Biochemist: The target is a general stress protein from Bacillales.

Its sequence: MVQGVKETQLQEKIVKALSGNPVCSFATIEGNKPKVRYMALFNDNLTIYLATNKKTHKVEELQKNPHVHILTGFDGKPSSVILQVEGTAKISQNESLKEKLWQDDFKQYFEGKQDPNYVIIEVTPSQIEYMNGEGQPEVWQG

The starting minibinder: MERISVDFEFDADGFRVKVSATSRNGVLSLGVKITNLETDDKLAAMVLADPDGRIFVVDPASDDEAATPEEAAALLDRAAREAAEEVRRAQ

Backbone model:
């Protein structure tokens, strides 16, 4: 009972932090080397979504190796909430998801919500570390 | 989550630049299309910027045949700064 309340409270803190951070560093494995870039971050509860073009190198490499890492939360202050997300990614062309995540600015580089090059990287976390500058990180396990 | 969206365009140095921007939690997401007016070649980019228009992510959708890297960087920088001003006026 107490264990379940603490896990629920941690999940709520993580969801709040994800929802408040529209940018992340997104790490992929390309061959045997790490690659990192900033991306716009969207979430639904603990599931993370990133919109991108199917033809980018990151999409090709994710189809070969789905292991990813996400860092978010740094704002230059000691009290920043920082999340480290370990997970796996898949490439989705699901039309309902693409419509849900569509932003009007996408119209300049996609031919609308159904453009076959408009794809969603869906990240399923396996572990999330929550750090707020106090003590040891709290760890959520998937 | 409240979003503010703006659209605008400008011509500069033989290019037409179309910009659509959405503000979300203090970050600007920009779609930018650059057309070379002499060749009709086009370049599209996905850009993230802060409220002052400083660019921190670029994800081009195609090869950069419409503009050199230096030309594209200058046009994207201007697009981001003008988008920040447009969003401030819309607030």
């Amino acid at each position: 009972m107490v264990q379940g309340v603490k896990e629920t409270q941690l999940q709520e803190k993580i969801v709040k932090a994800l929802s408040g951070n529209p940018v992340c560093s997104f790490a992929t494995i390309e061959g045997n080397k790490p690659k990192v870039r900033y991306m716009a971050l969207f979430n639904d509860n603990l599931t993370i979504y990133l919109a991108t073009n199917k033809k980018t190198h990151k999409v090709e490499e994710l189809q070969k190796n789905p292991h990813v890492h996400i860092l978010t939360g740094f704002d230059g202050k000691p009290s920043s909430v920082i999340l480290q997300v370990e997970g796996t990614a898949k490439i989705s062309q699901n039309e309902s998801l693409k419509e849900k995540l569509w932003q009007d600015d996408f119209k300049q580089y996609f031919e609308g919500k159904q453009d076959p090059n408009y794809v969603i990287i869906e990240v399923t976390p396996s572990q999330i570390e929550y750090m707020n500058g106090e003590g040891q990180p709290e760890v959520w396990q998937g | 989550m409240e979003r503010i969206s703006v659209d605008f365009e400008f011509d500069a140095d033989g290019f037409r630049v179309k910009v659509s921007a959405t503000s979300r939690n203090g970050v600007l997401s920009l779609g930018v299309k650059i057309t070379n007016l002499e060749t009709d070649d086009k370049l599209a980019a996905m850009v993230l910027a802060d409220p002052d228009g400083r660019i921190f992510v670029v994800d081009p959708a195609s090869d950069d045949e419409a503009a050199t890297p230096e030309e594209a960087a200058a046009l994207l920088d201007r697009a981001a700064r003008e988008a920040a001003e447009e969003v401030r006026r819309a607030q």

Structural biologist: All structures and outcomes here are predicted, not measured.

Biochemist: The first round makes Lys18Tyr and Lys33His in the binder. What happens?

Structural biologist: Both lysines, on neighbouring strands, only graze the target's Gln108. The variant comes out behind in the prediction. His33 rests against Gln108, but the binder's Ser20 stops doing so, so the pair may merely trade contacts. The starting design remains the parent sequence, the best so far, on which the next mutations are made.

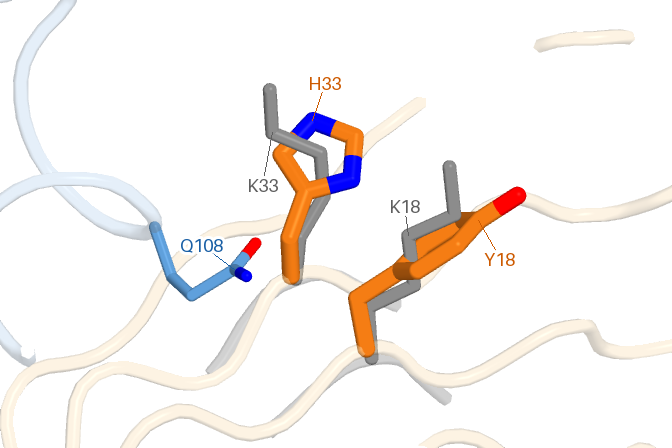
Lys18Tyr and Lys33His beside target Gln108, with old side chains gray, new ones orange and target residues blue. These views use one predicted model apiece and draw its polar contacts as dashes; the text counts only contacts that most of the models share.

Biochemist: What about Met46Ile?

Structural biologist: Met46, on strand 4, lies against the target's Tyr109. The mutation is inferior by the score. Isoleucine still reaches Tyr109, but the binder's Ser20 again loses its packing against target Gln108. Flexible methionine may fit here better than a branched side chain.

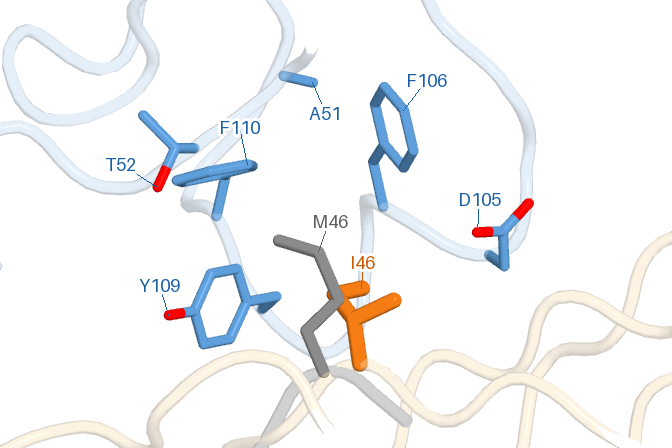
Met46Ile with target residues including Asp105, Phe106 and Tyr109.

Biochemist: And Ala44Phe, on the same strand?

Structural biologist: Ala44 also sits against the target's Tyr109. This variant falls far behind, and the prediction cannot place it reliably on the target. Probably a phenyl ring will not fit where a methyl group already meets the tyrosine.

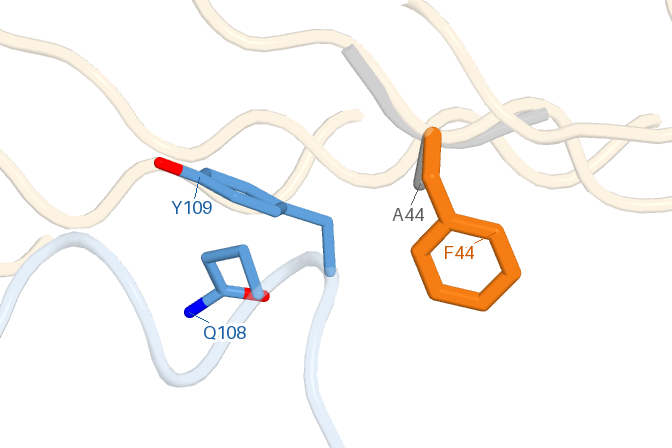
Ala44Phe overlaid on the parent's pose, near target Gln108 and Tyr109.

Biochemist: How do Leu30Lys and Leu48Trp fare together?

Structural biologist: Leu30, on strand 3, brushes the target's Asp105, while Leu48, on strand 4, nestles against its Met39 and Ala40. By the score, the pair is far inferior, and no dependable complex emerges. Lysine could disturb the binder's fold, or tryptophan could crowd the hydrophobic patch; this round cannot separate the two.

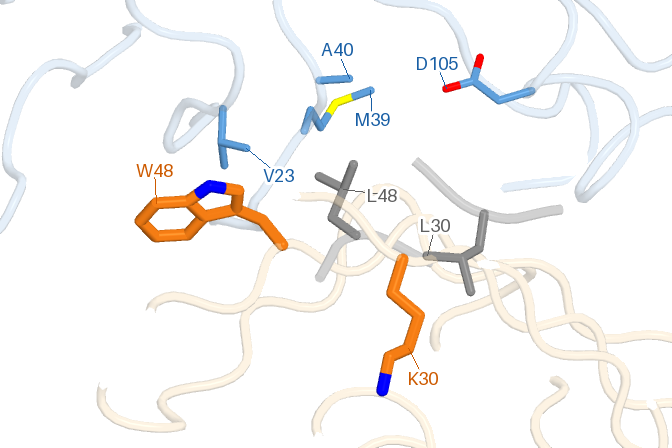
Leu30Lys and Leu48Trp with target Val23, Met39, Ala40 and Asp105.

Biochemist: What do Thr22Val and Asp59Glu do?

Structural biologist: Thr22, on strand 2, touches the target's Gln103 and hydrogen-bonds to its Asp105. Asp59, on strand 5, forms a salt bridge with target Lys58. The variant comes out far ahead in the prediction and becomes the parent sequence.

Val22 lies against target Gln103, Asp104 and Asp105. Glu59 keeps the salt bridge, touches target Thr56, and hydrogen-bonds to Thr52, Tyr109 and the backbone of Asn53. The binder's Gly31 and Ala61 also gain backbone hydrogen bonds, to target Asp105 and Asn53 respectively. Glutamate's extra methylene plausibly brings its carboxylate within reach of more partners, though this round isolates neither mutation.

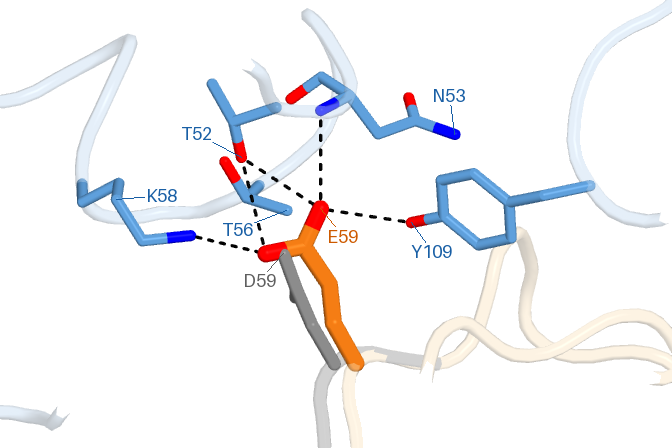
Asp59Glu among target Thr52, Asn53, Thr56, Lys58 and Tyr109.

Biochemist: And Leu43Glu?

Structural biologist: Leu43, on strand 4, has no consistent contact with the target. The mutation is superior by the score and joins the parent sequence. Glu43 has no consistent contact either, and some interactions elsewhere drop out, including the bond from binder Glu59 to target Thr52. The contacts do not explain this gain.

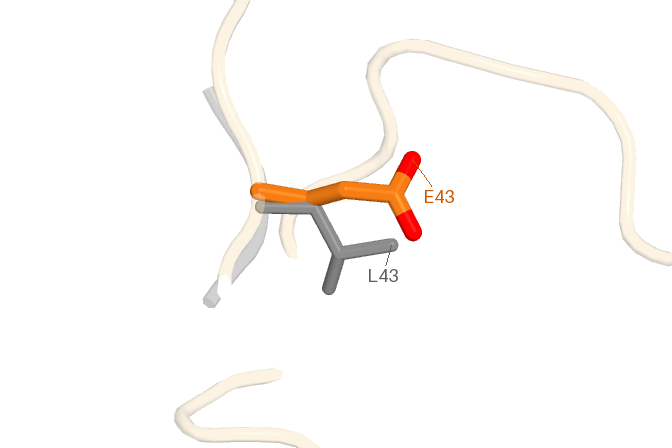
Leu43Glu, with no target residue near enough to draw.

Biochemist: What comes of Met1Tyr with Ala21Thr?

Structural biologist: Met1, at the binder's N-terminus, leans on the target's Gly20 and Pro22, and Ala21, on strand 2, just reaches its Asp105. The pair lands far behind, without a trustworthy binding arrangement. The stiffer tyrosine might fit poorly, or threonine might strain the sheet's packing.

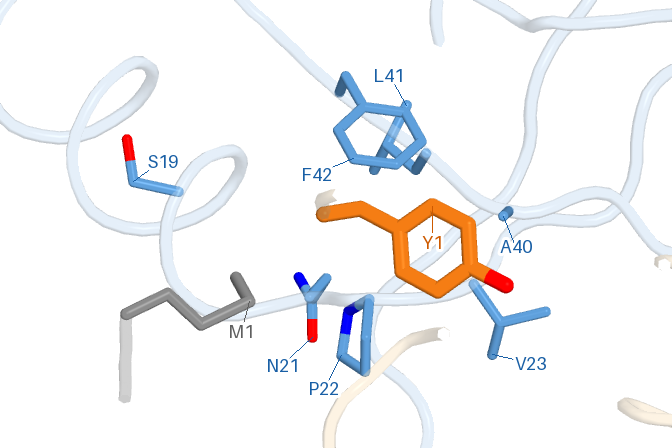
Met1Tyr overlaid on the parent's pose, near target residues including Asn21, Pro22 and Phe42.

Biochemist: How about Gly31Asn and Pro60Leu?

Structural biologist: Both original residues hydrogen-bond through their backbones: Gly31, on strand 3, to the backbone of target Asp105, and Pro60, on strand 5, to target Tyr109. The score rates this variant far inferior, and its position on the target is unresolved. I suspect a side chain at 31 obstructs the close approach that glycine allows, but losing proline's rigidity could also matter.

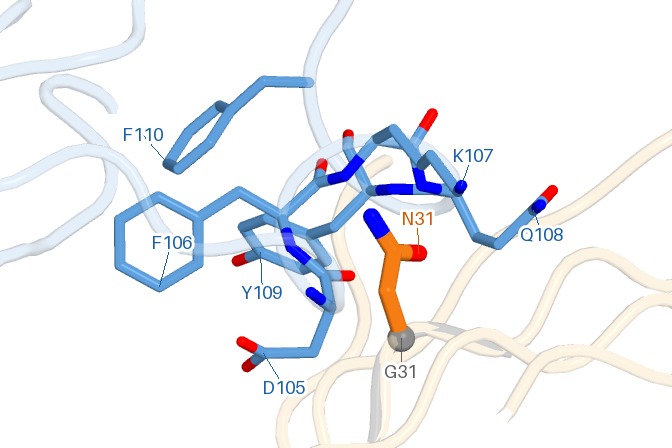
Gly31Asn overlaid on the parent's pose, beside target Asp105 through Phe110.

Biochemist: What happens with Asn25Gly and Val57Ala?

Structural biologist: Asn25, in a loop, touches the target's Pro22 and hydrogen-bonds to the backbone of its Gly20. Val57, on strand 5, rests on target Tyr38. This pair comes out ahead, and both mutations enter the parent sequence. The smaller residues only skim Pro22 and Tyr38, but the binder's Val27 and Ala44 regain contact with target Val23 and Tyr109 respectively. Trimming may let the sheet settle more snugly.

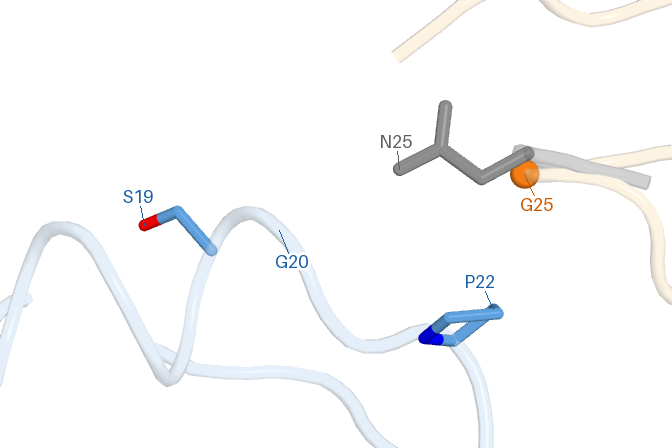
Asn25Gly near target Ser19, Gly20 and Pro22.

Biochemist: And Leu37Arg with Pro60Glu?

Structural biologist: Leu37 sits in a loop with no regular target partner, and Pro60 has that backbone bond to target Tyr109. The prediction puts them about level with the parent sequence, which stays. Arg37 finds no partner, and Glu60 only grazes target Thr56 and Tyr109. The binder's Glu59 gains contact with target Thr52 while nearby backbone bonds are lost, so the changes may cancel.

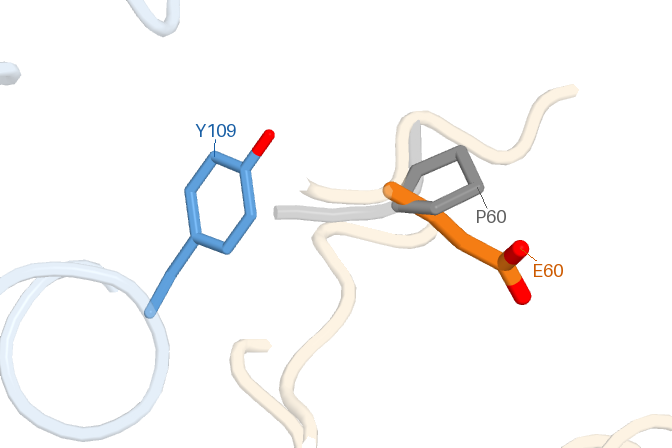
Pro60Glu beside target Tyr109.

Biochemist: What does Lys33Arg do?

Structural biologist: In the parent sequence, Lys33 lies along the target's Gln108 and forms a salt bridge with its Glu111. The result is roughly a tie, so lysine stays. Arginine preserves both interactions and adds a hydrogen bond to the Gln108 backbone. Either long, positive side chain seems to serve.

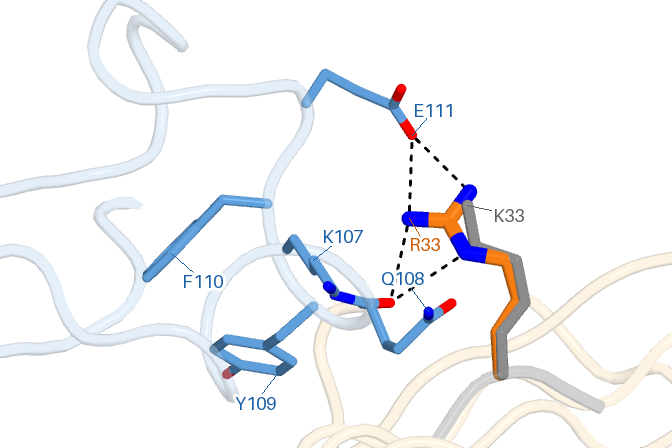
Lys33Arg with target residues including Gln108 and Glu111.

Biochemist: How does the round with Glu59Asp and Ala61Phe go?

Structural biologist: Glu59 engages the target's Thr52, Asn53, Thr56, Lys58 and Tyr109. Ala61, in the following loop, touches that tyrosine and bonds through its backbone to Asn53. The variant comes out far behind in the prediction. Asp59 retains only the Lys58 salt bridge, and Phe61 presses on Asn53 and Tyr109 without the backbone bond. The binder's Gly31 also loses its bond to target Asp105. Aspartate again looks too short, although phenylalanine's bulk may contribute.

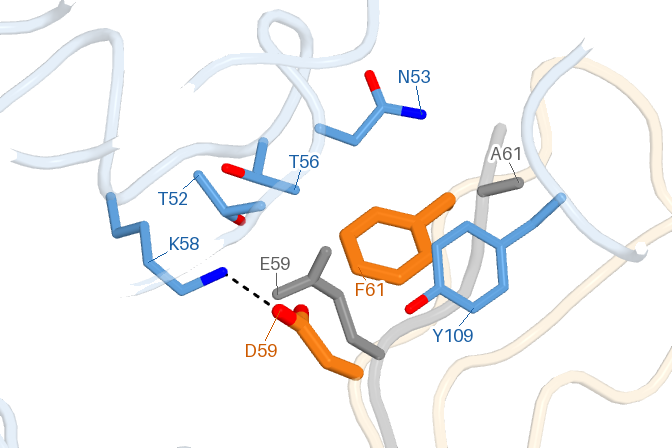
Glu59Asp and Ala61Phe with target Thr52, Asn53, Thr56, Lys58 and Tyr109.

Biochemist: What about Val32Lys and Glu59Lys?

Structural biologist: Val32, on strand 3, hardly meets the target's Gln108, while Glu59 holds the polar network around target Lys58. This pair is far inferior by the score, with no convincing docked structure. Lys59 would probably repel Lys58, and a charge at 32 might separately unsettle the binder's fold.

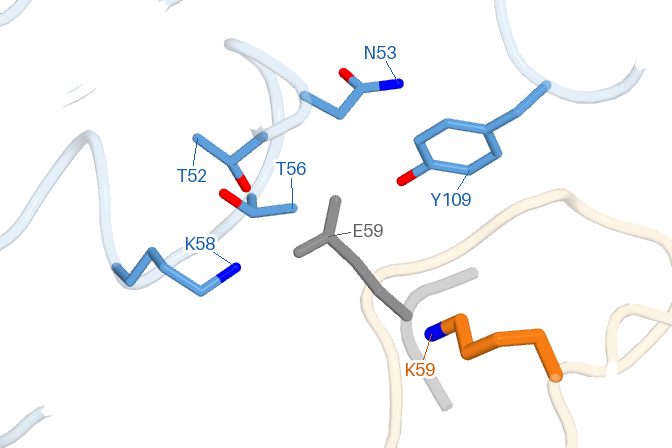
Glu59Lys overlaid on the parent's pose, near target residues including Asn53, Lys58 and Tyr109.

Biochemist: And Gly31Ala with Ala44Tyr?

Structural biologist: Gly31 makes its backbone bond to target Asp105, and Ala44 abuts target Tyr109. The variant ends up far behind, and the prediction settles on no reliable placement. Both positions seem short of room, consistent with the earlier enlargements, though only position 44 has been changed alone.

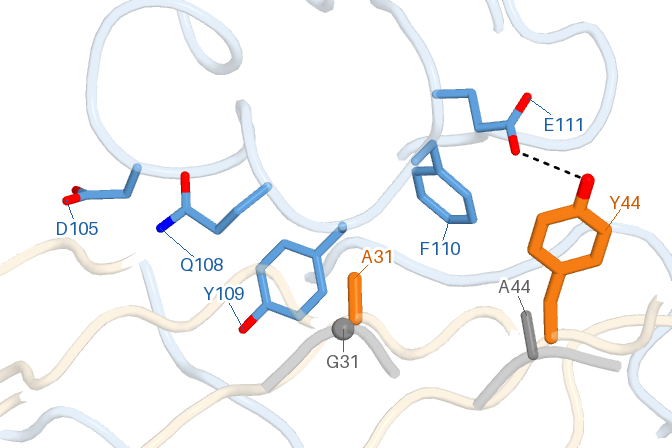
Gly31Ala and Ala44Tyr with target residues including Asp105, Gln108 and Tyr109.

Biochemist: What follows from Lys18Pro and Val22Thr?

Structural biologist: On strand 2, Lys18 skims the target's Gln108, and Val22 covers its Gln103, Asp104 and Asp105. The score is about even, and the parent sequence is kept. Pro18 sits against Gln108, while Thr22 touches and hydrogen-bonds to Asp105. Since threonine returns at no evident cost, Asp59Glu may account for most of the earlier large gain, unless proline is compensating here.

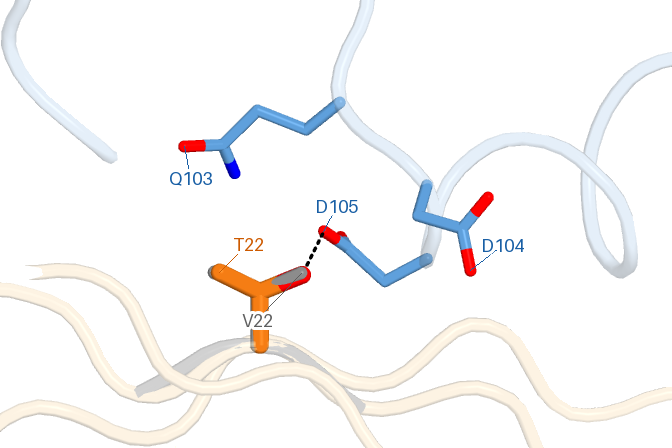
Val22Thr beside target Gln103, Asp104 and Asp105.

Biochemist: How do Leu48Val and Ala57Leu fare?

Structural biologist: Leu48 now rests on the target's Tyr38 and Met39, and Ala57 lightly brushes Tyr38. In the prediction, the pair comes out far behind. Leu57 makes fuller contact with Tyr38, but Val48 loses both partners and merely grazes target Val23. Packing also disappears elsewhere, including between binder Ala44 and target Tyr109. Valine may be too short for this patch, or the larger residue at 57 may displace the sheet.

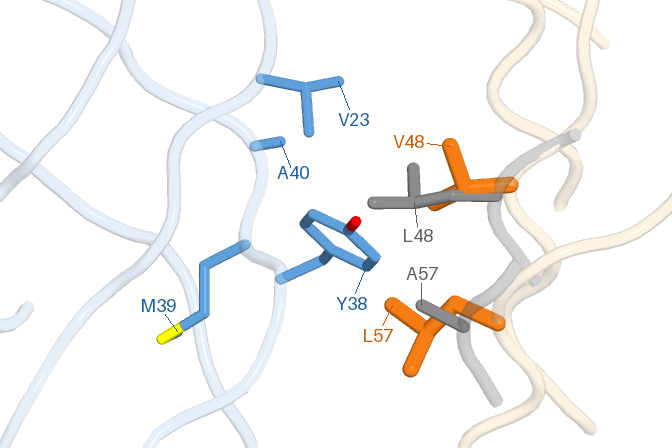
Leu48Val and Ala57Leu with target Val23, Tyr38, Met39 and Ala40.

Biochemist: Which design is best overall?

Structural biologist: The one carrying Thr22Val, Asn25Gly, Leu43Glu, Val57Ala and Asp59Glu. It is far superior to the start by the score, and its interface is predicted with confidence.

Its sequence: MERISVDFEFDADGFRVKVSAVSRGGVLSLGVKITNLETDDKEAAMVLADPDGRIFAVEPASDDEAATPEEAAALLDRAAREAAEEVRRAQ

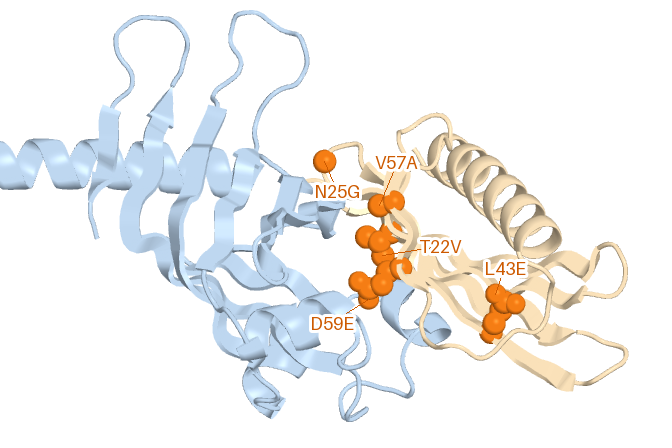
The whole final complex, with the target pale blue, the binder pale orange and side chains that differ from the start as orange spheres.

Biochemist: So what does this target want from a binder?

Structural biologist: The predictions favor a sheet lying close against the target helix from Asp104 to Tyr109, with glycine at binder position 31, alanine at 44 and flexible methionine at 46. They favor glutamate at 59, which has the charge for target Lys58 and the length to reach Thr52, Asn53 and Tyr109. Binder Leu48 and Phe56 cover the target's hydrophobic Val23, Tyr38 and Met39, and lysine or arginine at 33 pairs with target Glu111. Binder Ser20, Arg24 and Ser29 add hydrogen bonds, though they, like Phe56, are never varied.

Valine or threonine appears acceptable at 22, small residues at 25 and 57 are favored as a pair, and glutamate at 43 helps for unclear reasons. The predictions argue against an aromatic ring at 44 and isoleucine at 46. With less certainty, because those mutations come in pairs, they also disfavor adding a side chain at 31, enlarging or shrinking Leu48, and shortening Glu59 or reversing its charge.